The target is an acyl carrier protein from Bacteroidota.

Target sequence: MGRITEEQIKEDLIKFIKKEIVDPSVELDQNTVLSEAGVDSFSVVELVLFLERKHGITIGEKSMLPQNFRTVQTLATCASNSQ

Starting antibody Fv, numbered sequentially along each chain: VH: QVQLVQSGAEVKKPGSSVKVSCKASGGTFSNSIIGWVRQAPGQGLEWVGSVYPPDGQTNYARKFQGRVTITADKSSNIAYMELTSLRFEDTAVYYCARRRVEGEEEEEEEEEEEVKVWGQGTTVTVSS VL: QSALTQPPSASGSPGQSVTISCTGTYNDFDKYFSISWYQQHAGKVPKLMIFEASKRPSGVPDRFSGSKSGNTASLTVSGLQAEDEADYYCSSGLLVSAYWVFGGGTKLTVL

The predicted pose of the binder on its target:
């Protein structure tokens, strides 16, 4: 129930996306543009649900913005600030 | 008051391409998503795709993936939709629409993330 | 891509109430998806009537109301008037990814 680090959020997001969202052969790092890697509209919702289930993090309505979901890095920062 | 003004009607042959423009007048595209929606004669509204002008992120309906390119030039407040490999069934009125993302002005109106402004439409006719 | 299902037509007499349904998948009605209704008169651009399932924009009469339950949204037009004759579209949007989809539309006839 304690806070998790931004770095752990990034690691968990990358692992989840590679395992459940995109083809396993896709190269993905924290700076990869998610839409270009194959993360589509519904997959964005899967990322939000993942953060809620795995870490109890709820991203606020005002933070549900396109720029926050551009990369794993921007999403992890947004999620870390939402704790 | 913000208005969206679209380019004029186009008549195109099958296999060609069309590029429709949408210019914001009286405001900017900042804090907005620009969506493209078409309507074939006697048919319903169909989303084609959208762009977020500040960073250029796009999302396209699966049906159009590979044939559509949507861009925005935030300095001129013009968005574009280009549709390639035109078919007869692409004959439609093409609308652009602006959906506000965030802003202080939105607190005065109760419509947060919904589309409030539509362009007048651009008729694209695909004919041999 | 998700489909939203609407009846193709609905009708009522002046003064009556008519309800138009819109049924989607679970994802279309998740808490992050915004459900809206648009009115379109022939030859005109669509007009937003309801957003966030049940909210009315400024200038829309309160005889237009919306609700949702499960994966079904409803638009109710009470006190039906001749000018309500139009096509009505539900839509589902996700702001964060610029996703947007429309139902097939319902032609409302005022008898």

All structures and outcomes here are computed predictions, and none has been tested experimentally.

## Variant 1

Changing VH tyrosine 52 to arginine, asparagine 59 to histidine and valine 101 to leucine is disfavored by the calculation, and the parent sequence stays. No reliable pose emerges. In the parent, CDR-H2 Tyr52 packs against target Pro66 and hydrogen-bonds to Gln67, while the other two barely reach the target. Flexible arginine may replace that ring poorly.

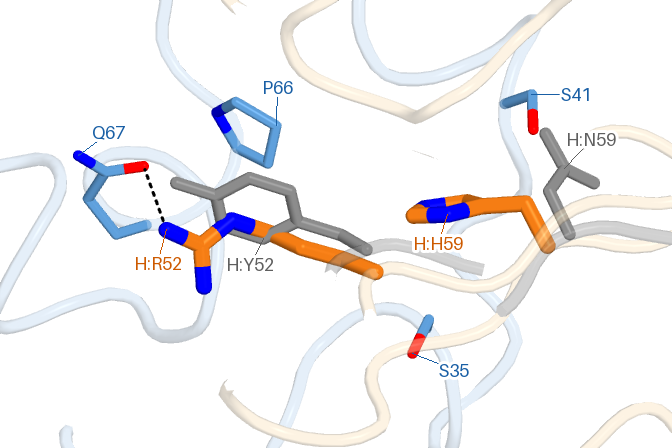
VH tyrosine 52 to arginine and asparagine 59 to histidine near target Ser35, Ser41, Pro66 and Gln67, with old side chains gray, new ones orange and target residues blue. These views use one predicted model apiece and draw its polar contacts as dashes; the text follows the consensus of the predictions, so the two can differ.

## Variant 2

With VH glutamine 57 to tryptophan and VL valine 96 to tyrosine, the modelled interaction gets weaker. Gln57 hydrogen-bonds to the backbone of target Pro66, and CDR-L3 Val96 lies against target Val44, Met64, Leu65 and Phe69. Large rings may crowd these sites, though the resulting pose is too uncertain to tell.

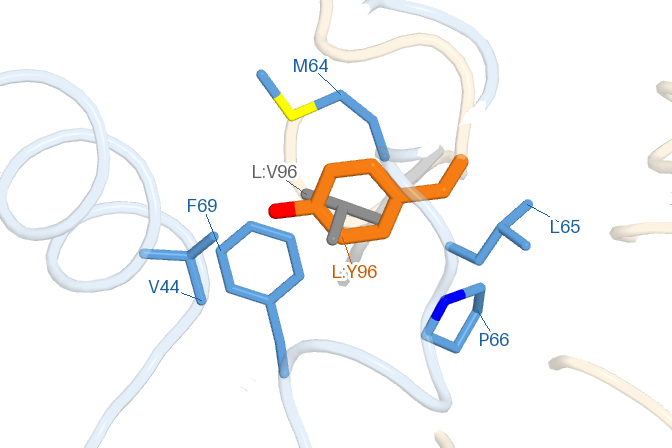
VL valine 96 to tyrosine near target Val44, Met64, Leu65 and Phe69.

## Variant 3

Combining VH aspartate 55 to proline with VL aspartate 28 to tyrosine and tyrosine 32 to serine is predicted to be deleterious. The model cannot place this variant confidently. Proline cannot keep the Asp55 salt bridge to target Arg70. Serine is probably too short to copy CDR-L1 Tyr32, which covers target Val48 and Met64 and hydrogen-bonds to Glu52. Asp28 has no stable contact to lose.

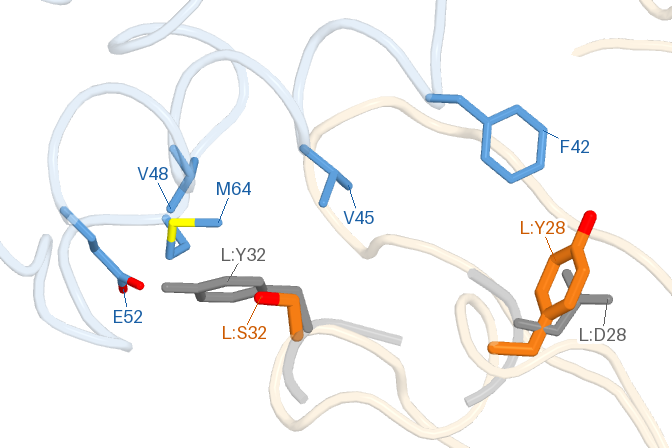
VL tyrosine 32 to serine and aspartate 28 to tyrosine, overlaid on the parent pose near target Val48, Glu52 and Met64.

## Variant 4

Together, VH isoleucine 33 to arginine and VL valine 96 to proline and serine 97 to glycine are expected to reduce affinity. No dependable pose results. Proline and glycine may reshape CDR-L3, where Val96 meets the target's hydrophobic patch and Ser97 meets target Ser41. CDR-H1 Ile33 only grazes target Pro66.

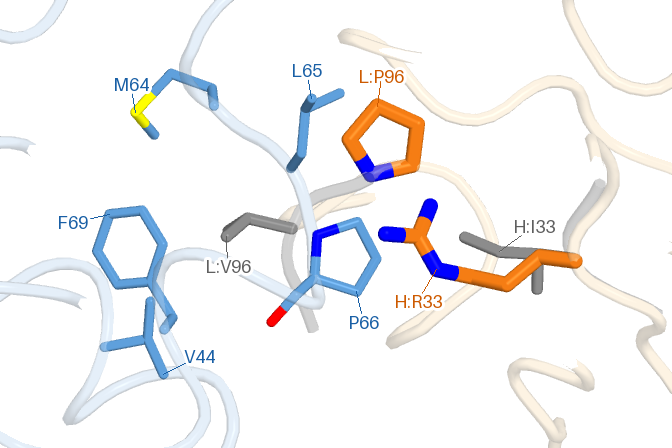
VL valine 96 to proline and VH isoleucine 33 to arginine, overlaid on the parent pose near target Val44, Met64 and Pro66.

## Variant 5

The calculation disfavors VL tyrosine 32 to alanine with leucine 95 to tryptophan. Alanine lacks the ring and hydroxyl that engage target Val48, Met64 and Glu52. Tryptophan adds bulk where Leu95 only brushes target Met64 and Pro66. The pose is unresolved, so either could be responsible.

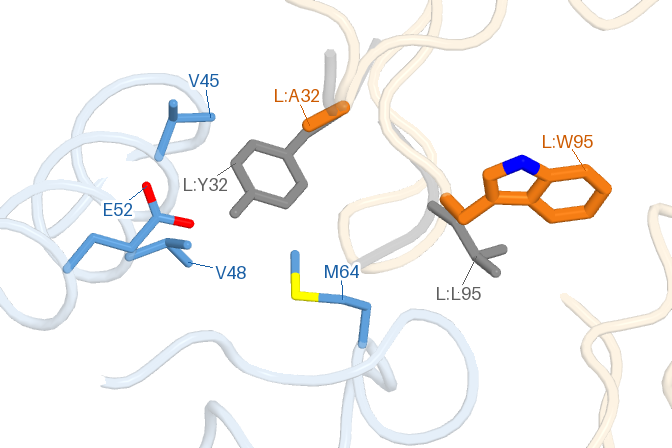
VL tyrosine 32 to alanine and leucine 95 to tryptophan, overlaid on the parent pose near target Val48, Glu52 and Met64.

## Variant 6

Pairing VL valine 96 to isoleucine with tyrosine 99 to threonine weakens the modelled interaction and leaves the pose uncertain. Isoleucine adds just one carbon against the hydrophobic patch, whereas threonine removes the CDR-L3 ring that rests on target Ser41 and Phe42.

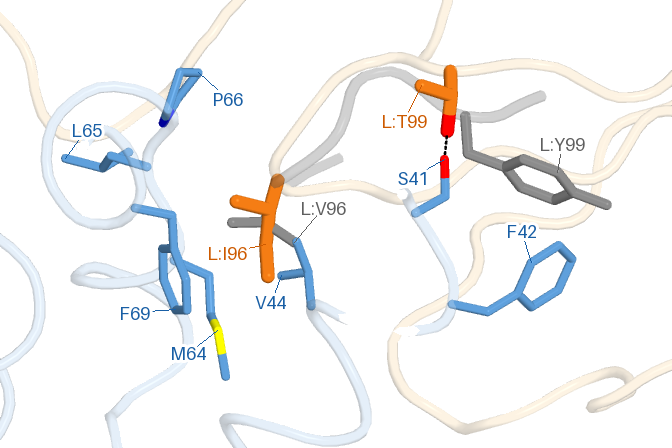
VL valine 96 to isoleucine and tyrosine 99 to threonine near target Ser41, Phe42, Val44 and Met64.

## Variant 7

VH glutamine 57 to glutamate with VL tyrosine 99 to isoleucine is predicted to be deleterious, again without a trustworthy pose. Glutamate cannot donate a side-chain hydrogen bond to the target Pro66 backbone, and branched isoleucine may not match the flat contact of Tyr99.

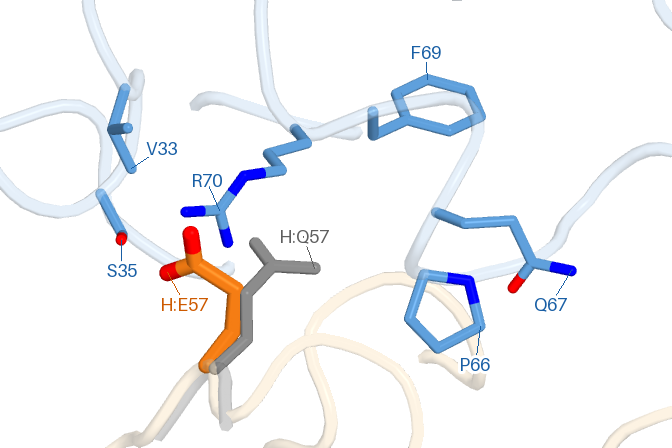
VH glutamine 57 to glutamate, overlaid on the parent pose near target Pro66, Gln67 and Arg70.

## Variant 8

Changing VL phenylalanine 33 to leucine, leucine 95 to tryptophan and valine 96 to leucine lowers the expected affinity, so the starting design remains the parent sequence. Phe33 packs against target Phe42 and Val45, and the other two border Met64. All stay hydrophobic, suggesting that shape matters, but no firm pose is available to confirm this.

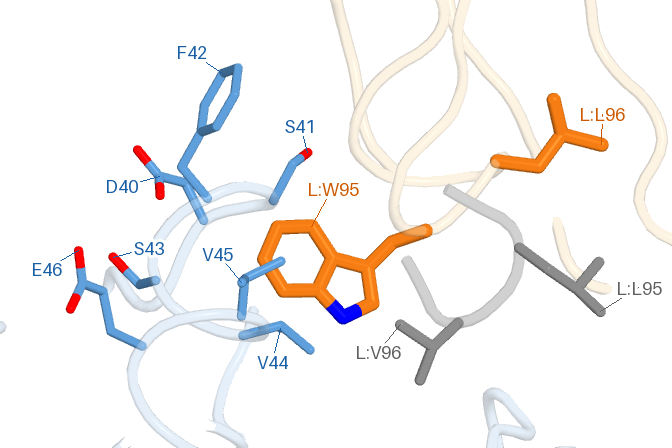
VL valine 96 to leucine and leucine 95 to tryptophan, overlaid on the parent pose near target Ser41, Phe42, Val44 and Val45.

## Variant 9

With VH aspartate 55 to glutamate, VH valine 101 to leucine and VL serine 97 to histidine, the modelled interaction gets much stronger, and this becomes the parent sequence. Glu55 loses the salt bridge to target Arg70, CDR-H3 Leu101 packs against Pro66, and His97 gives up the Ser41 contact without forming a stable new one.

The pose shifts. VL Leu94 and Leu95 replace Val96 on target Val44, and the VH Thr58 backbone hydrogen-bonds to target Ser35. VH Tyr52 loses its hydrogen bond to target Gln67, and VL Lys31 its salt bridge to target Glu52. The gain may reflect this repacking, but cannot be assigned to one edit here.

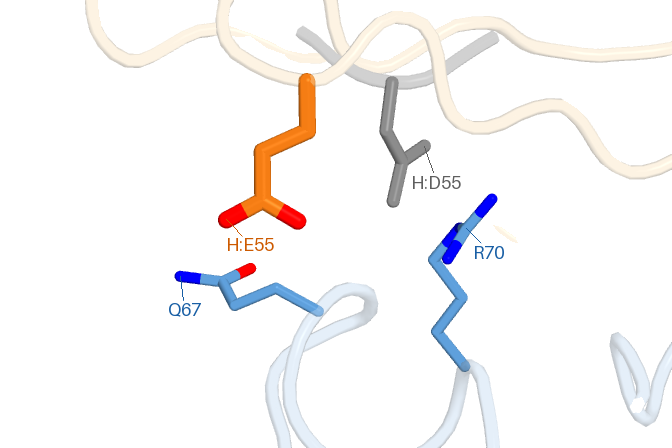
VH aspartate 55 to glutamate near target Gln67 and Arg70.

## Variant 10

VL asparagine 27 to isoleucine with valine 96 to tyrosine is disfavored by the calculation and is dropped. Position 27 loses target Phe42, and position 96 moves from target Pro66 to Leu65. VL Tyr26 gains target Phe42 and Val45, but Leu95 loses Val44 and Leu65, perhaps displaced by the neighboring ring.

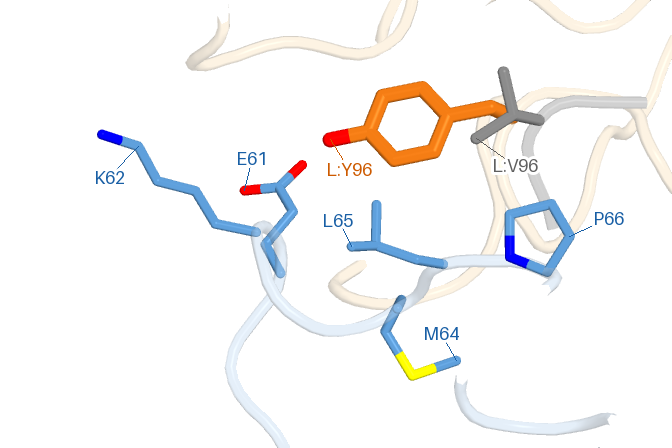
VL valine 96 to tyrosine near target Met64, Leu65 and Pro66.

## Variant 11

Changing VL asparagine 27 to lysine and leucine 95 to glutamate is expected to reduce affinity sharply, and the parent stays. Lys27 retains target Phe42. Leu95 packs among target Val44, Met64, Leu65, Pro66 and Phe69, whereas Glu95 only skims Pro66, probably because a charge suits this patch poorly. The pose moves, breaking the salt bridge from VH Arg62 to target Asp40.

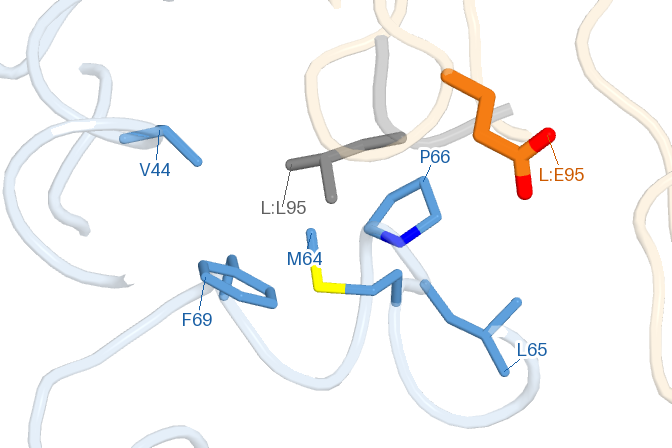
VL leucine 95 to glutamate near target Val44, Met64, Leu65, Pro66 and Phe69.

## Variant 12

Reverting VH glutamate 55 to aspartate and leucine 101 to valine is predicted to be beneficial, and gives the new parent sequence. Asp55 restores the salt bridge to target Arg70, Val101 keeps the Pro66 contact, and VH Tyr52 regains its hydrogen bond to target Gln67. The shorter acid seems better placed, although the two edits are not separated.

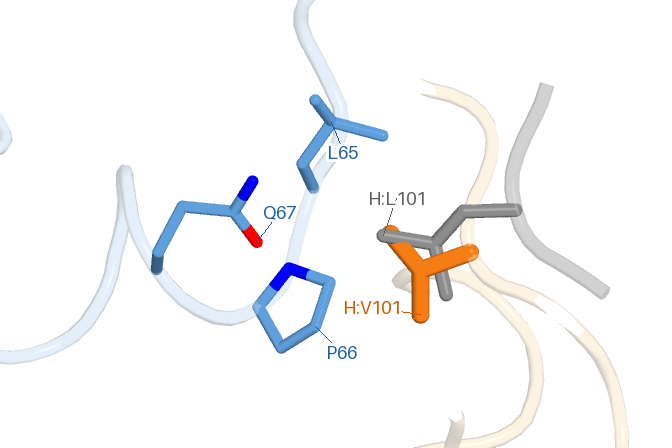
VH leucine 101 to valine near target Leu65, Pro66 and Gln67.

## Variant 13

After VL tyrosine 26 to arginine, phenylalanine 33 to tryptophan and leucine 95 to methionine, the modelled interaction is far weaker, and the edits are discarded. Position 26 loses faint contacts with target Val45 and Leu49, and Trp33 meets Ser41 instead of Val45. Met95 misses target Val44 and Leu65, suggesting that branched leucine fills the patch better.

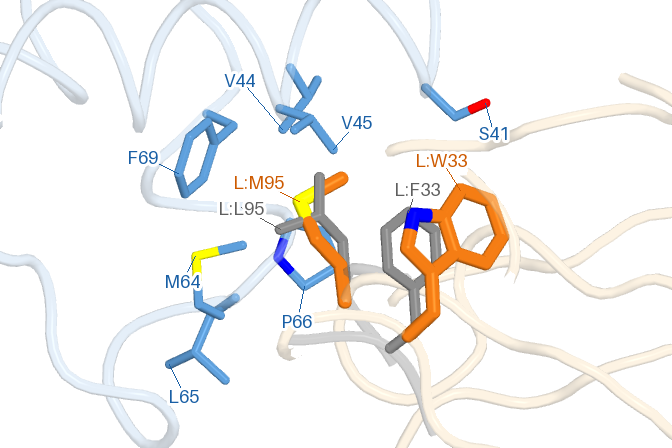
VL leucine 95 to methionine and phenylalanine 33 to tryptophan near target Ser41, Val44, Val45 and Leu65.

## Variant 14

The calculation strongly disfavors VL lysine 31 to arginine with tyrosine 99 to glycine. Arg31 gains a salt bridge to target Glu52 as the pose shifts. Glycine, however, gives up the Tyr99 hydrogen bond to the target Val39 backbone and nearly all its packing on Asp40, Ser41 and Val44, probably the greater loss.

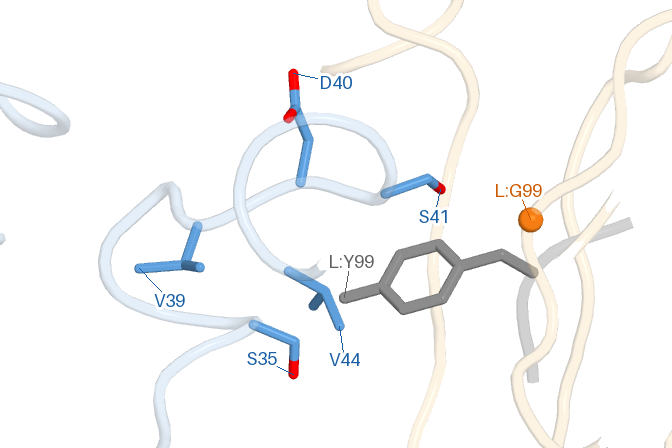
VL tyrosine 99 to glycine near target Val39, Asp40, Ser41 and Val44.

## Variant 15

VH tyrosine 52 to valine with aspartate 55 to alanine is predicted to be highly deleterious. Val52 keeps target Pro66 but loses Gln67, and uncharged Ala55 cannot pair with Arg70. VH Ile33, Gln57 and Val101 also lose target Pro66, suggesting that the edited residues help seat the heavy chain.

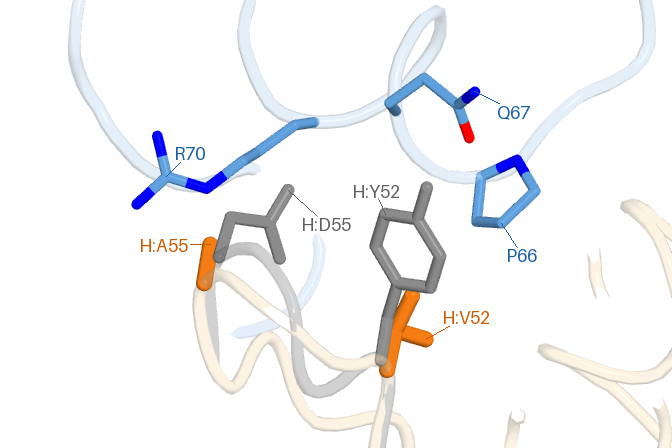
VH tyrosine 52 to valine and aspartate 55 to alanine near target Pro66, Gln67 and Arg70.

## Variant 16

Expected affinity falls steeply with VH glutamate 107 to lysine and VL tyrosine 99 to glutamate. The CDR-H3 charge reversal removes a salt bridge to target Lys62. Glu99 hydrogen-bonds to the target Ser41 backbone, but loses Val39 and Val44 and sits near Asp40, which probably repels it.

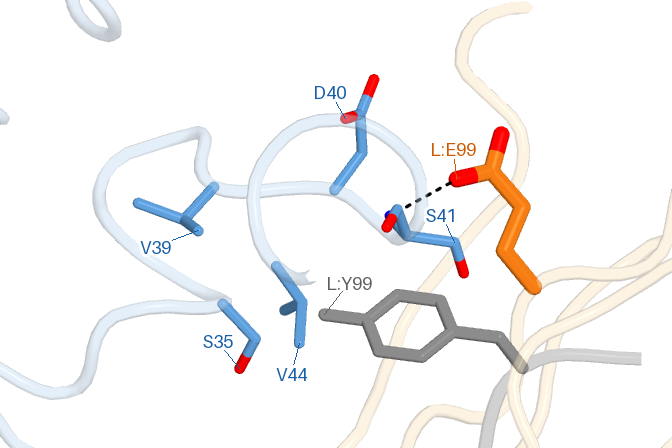
VL tyrosine 99 to glutamate near target Val39, Asp40, Ser41 and Val44.

## Variant 17

Combining VH isoleucine 33 to valine and tyrosine 52 to lysine with VL tyrosine 99 to asparagine greatly weakens the modelled interaction, and the parent stays. No credible pose remains. Two residues flanking target Pro66 change and both tyrosine rings disappear, plausibly loosening both chains at once.

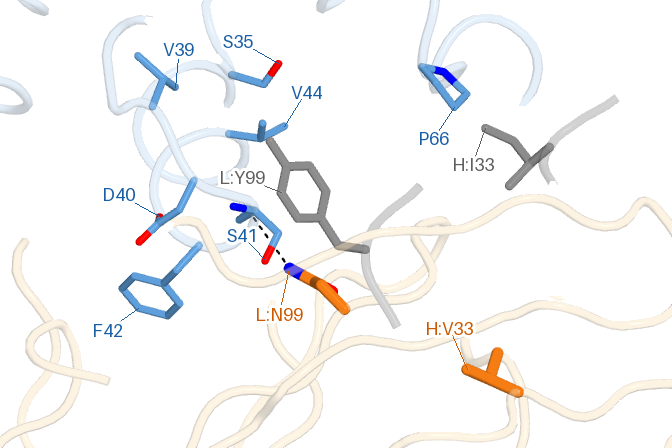
VL tyrosine 99 to asparagine and VH isoleucine 33 to valine near target Val39, Ser41, Val44 and Pro66.

## Final design

Variant 12 is the best overall, with a confidently modelled interface and much stronger predicted binding than the start.

Final sequence: VH: QVQLVQSGAEVKKPGSSVKVSCKASGGTFSNSIIGWVRQAPGQGLEWVGSVYPPDGQTNYARKFQGRVTITADKSSNIAYMELTSLRFEDTAVYYCARRRVEGEEEEEEEEEEEVKVWGQGTTVTVSS VL: QSALTQPPSASGSPGQSVTISCTGTYNDFDKYFSISWYQQHAGKVPKLMIFEASKRPSGVPDRFSGSKSGNTASLTVSGLQAEDEADYYCSSGLLVHAYWVFGGGTKLTVL

Its only net edit is VL serine 97 to histidine, which therefore accounts for the gain. His97 has no stable target contact, so its own contacts do not explain the effect; it may reposition CDR-L3.

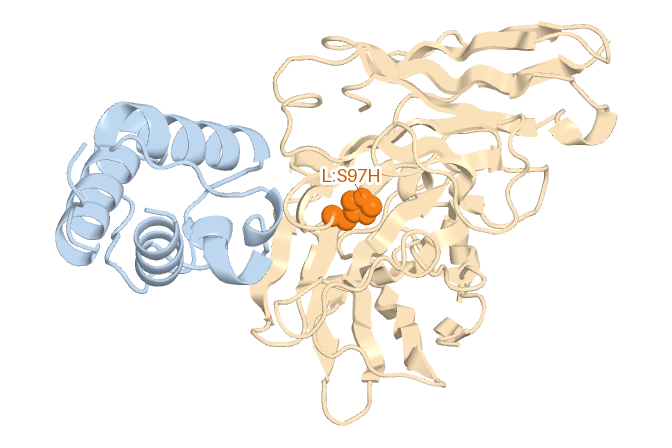
The final complex, with the target pale blue, the binder pale orange and the side chain that differs from the start as orange spheres.

## What the predictions favor

The predictions favor a branched hydrophobe at VL 95 against target Val44, Met64, Leu65, Pro66 and Phe69, flanked by Leu94 and compact Val96, with histidine at VL 97. They favor tyrosines that both pack and hydrogen-bond: VL Tyr99 at target Val39 to Val44, VL Tyr32 at target Val48, Ile59 and Met64, and VH Tyr52 at target Pro66 and Gln67. Around these, VH Asp55, Arg62 and Glu107 complement target Arg70, Asp40 and Lys62, respectively.

Most of this evidence comes from combined edits. It argues against replacing those tyrosines, putting a charge at VL 95 or a large ring at VL 96, placing an acid beside target Asp40, and removing the acids at VH 55 and 107.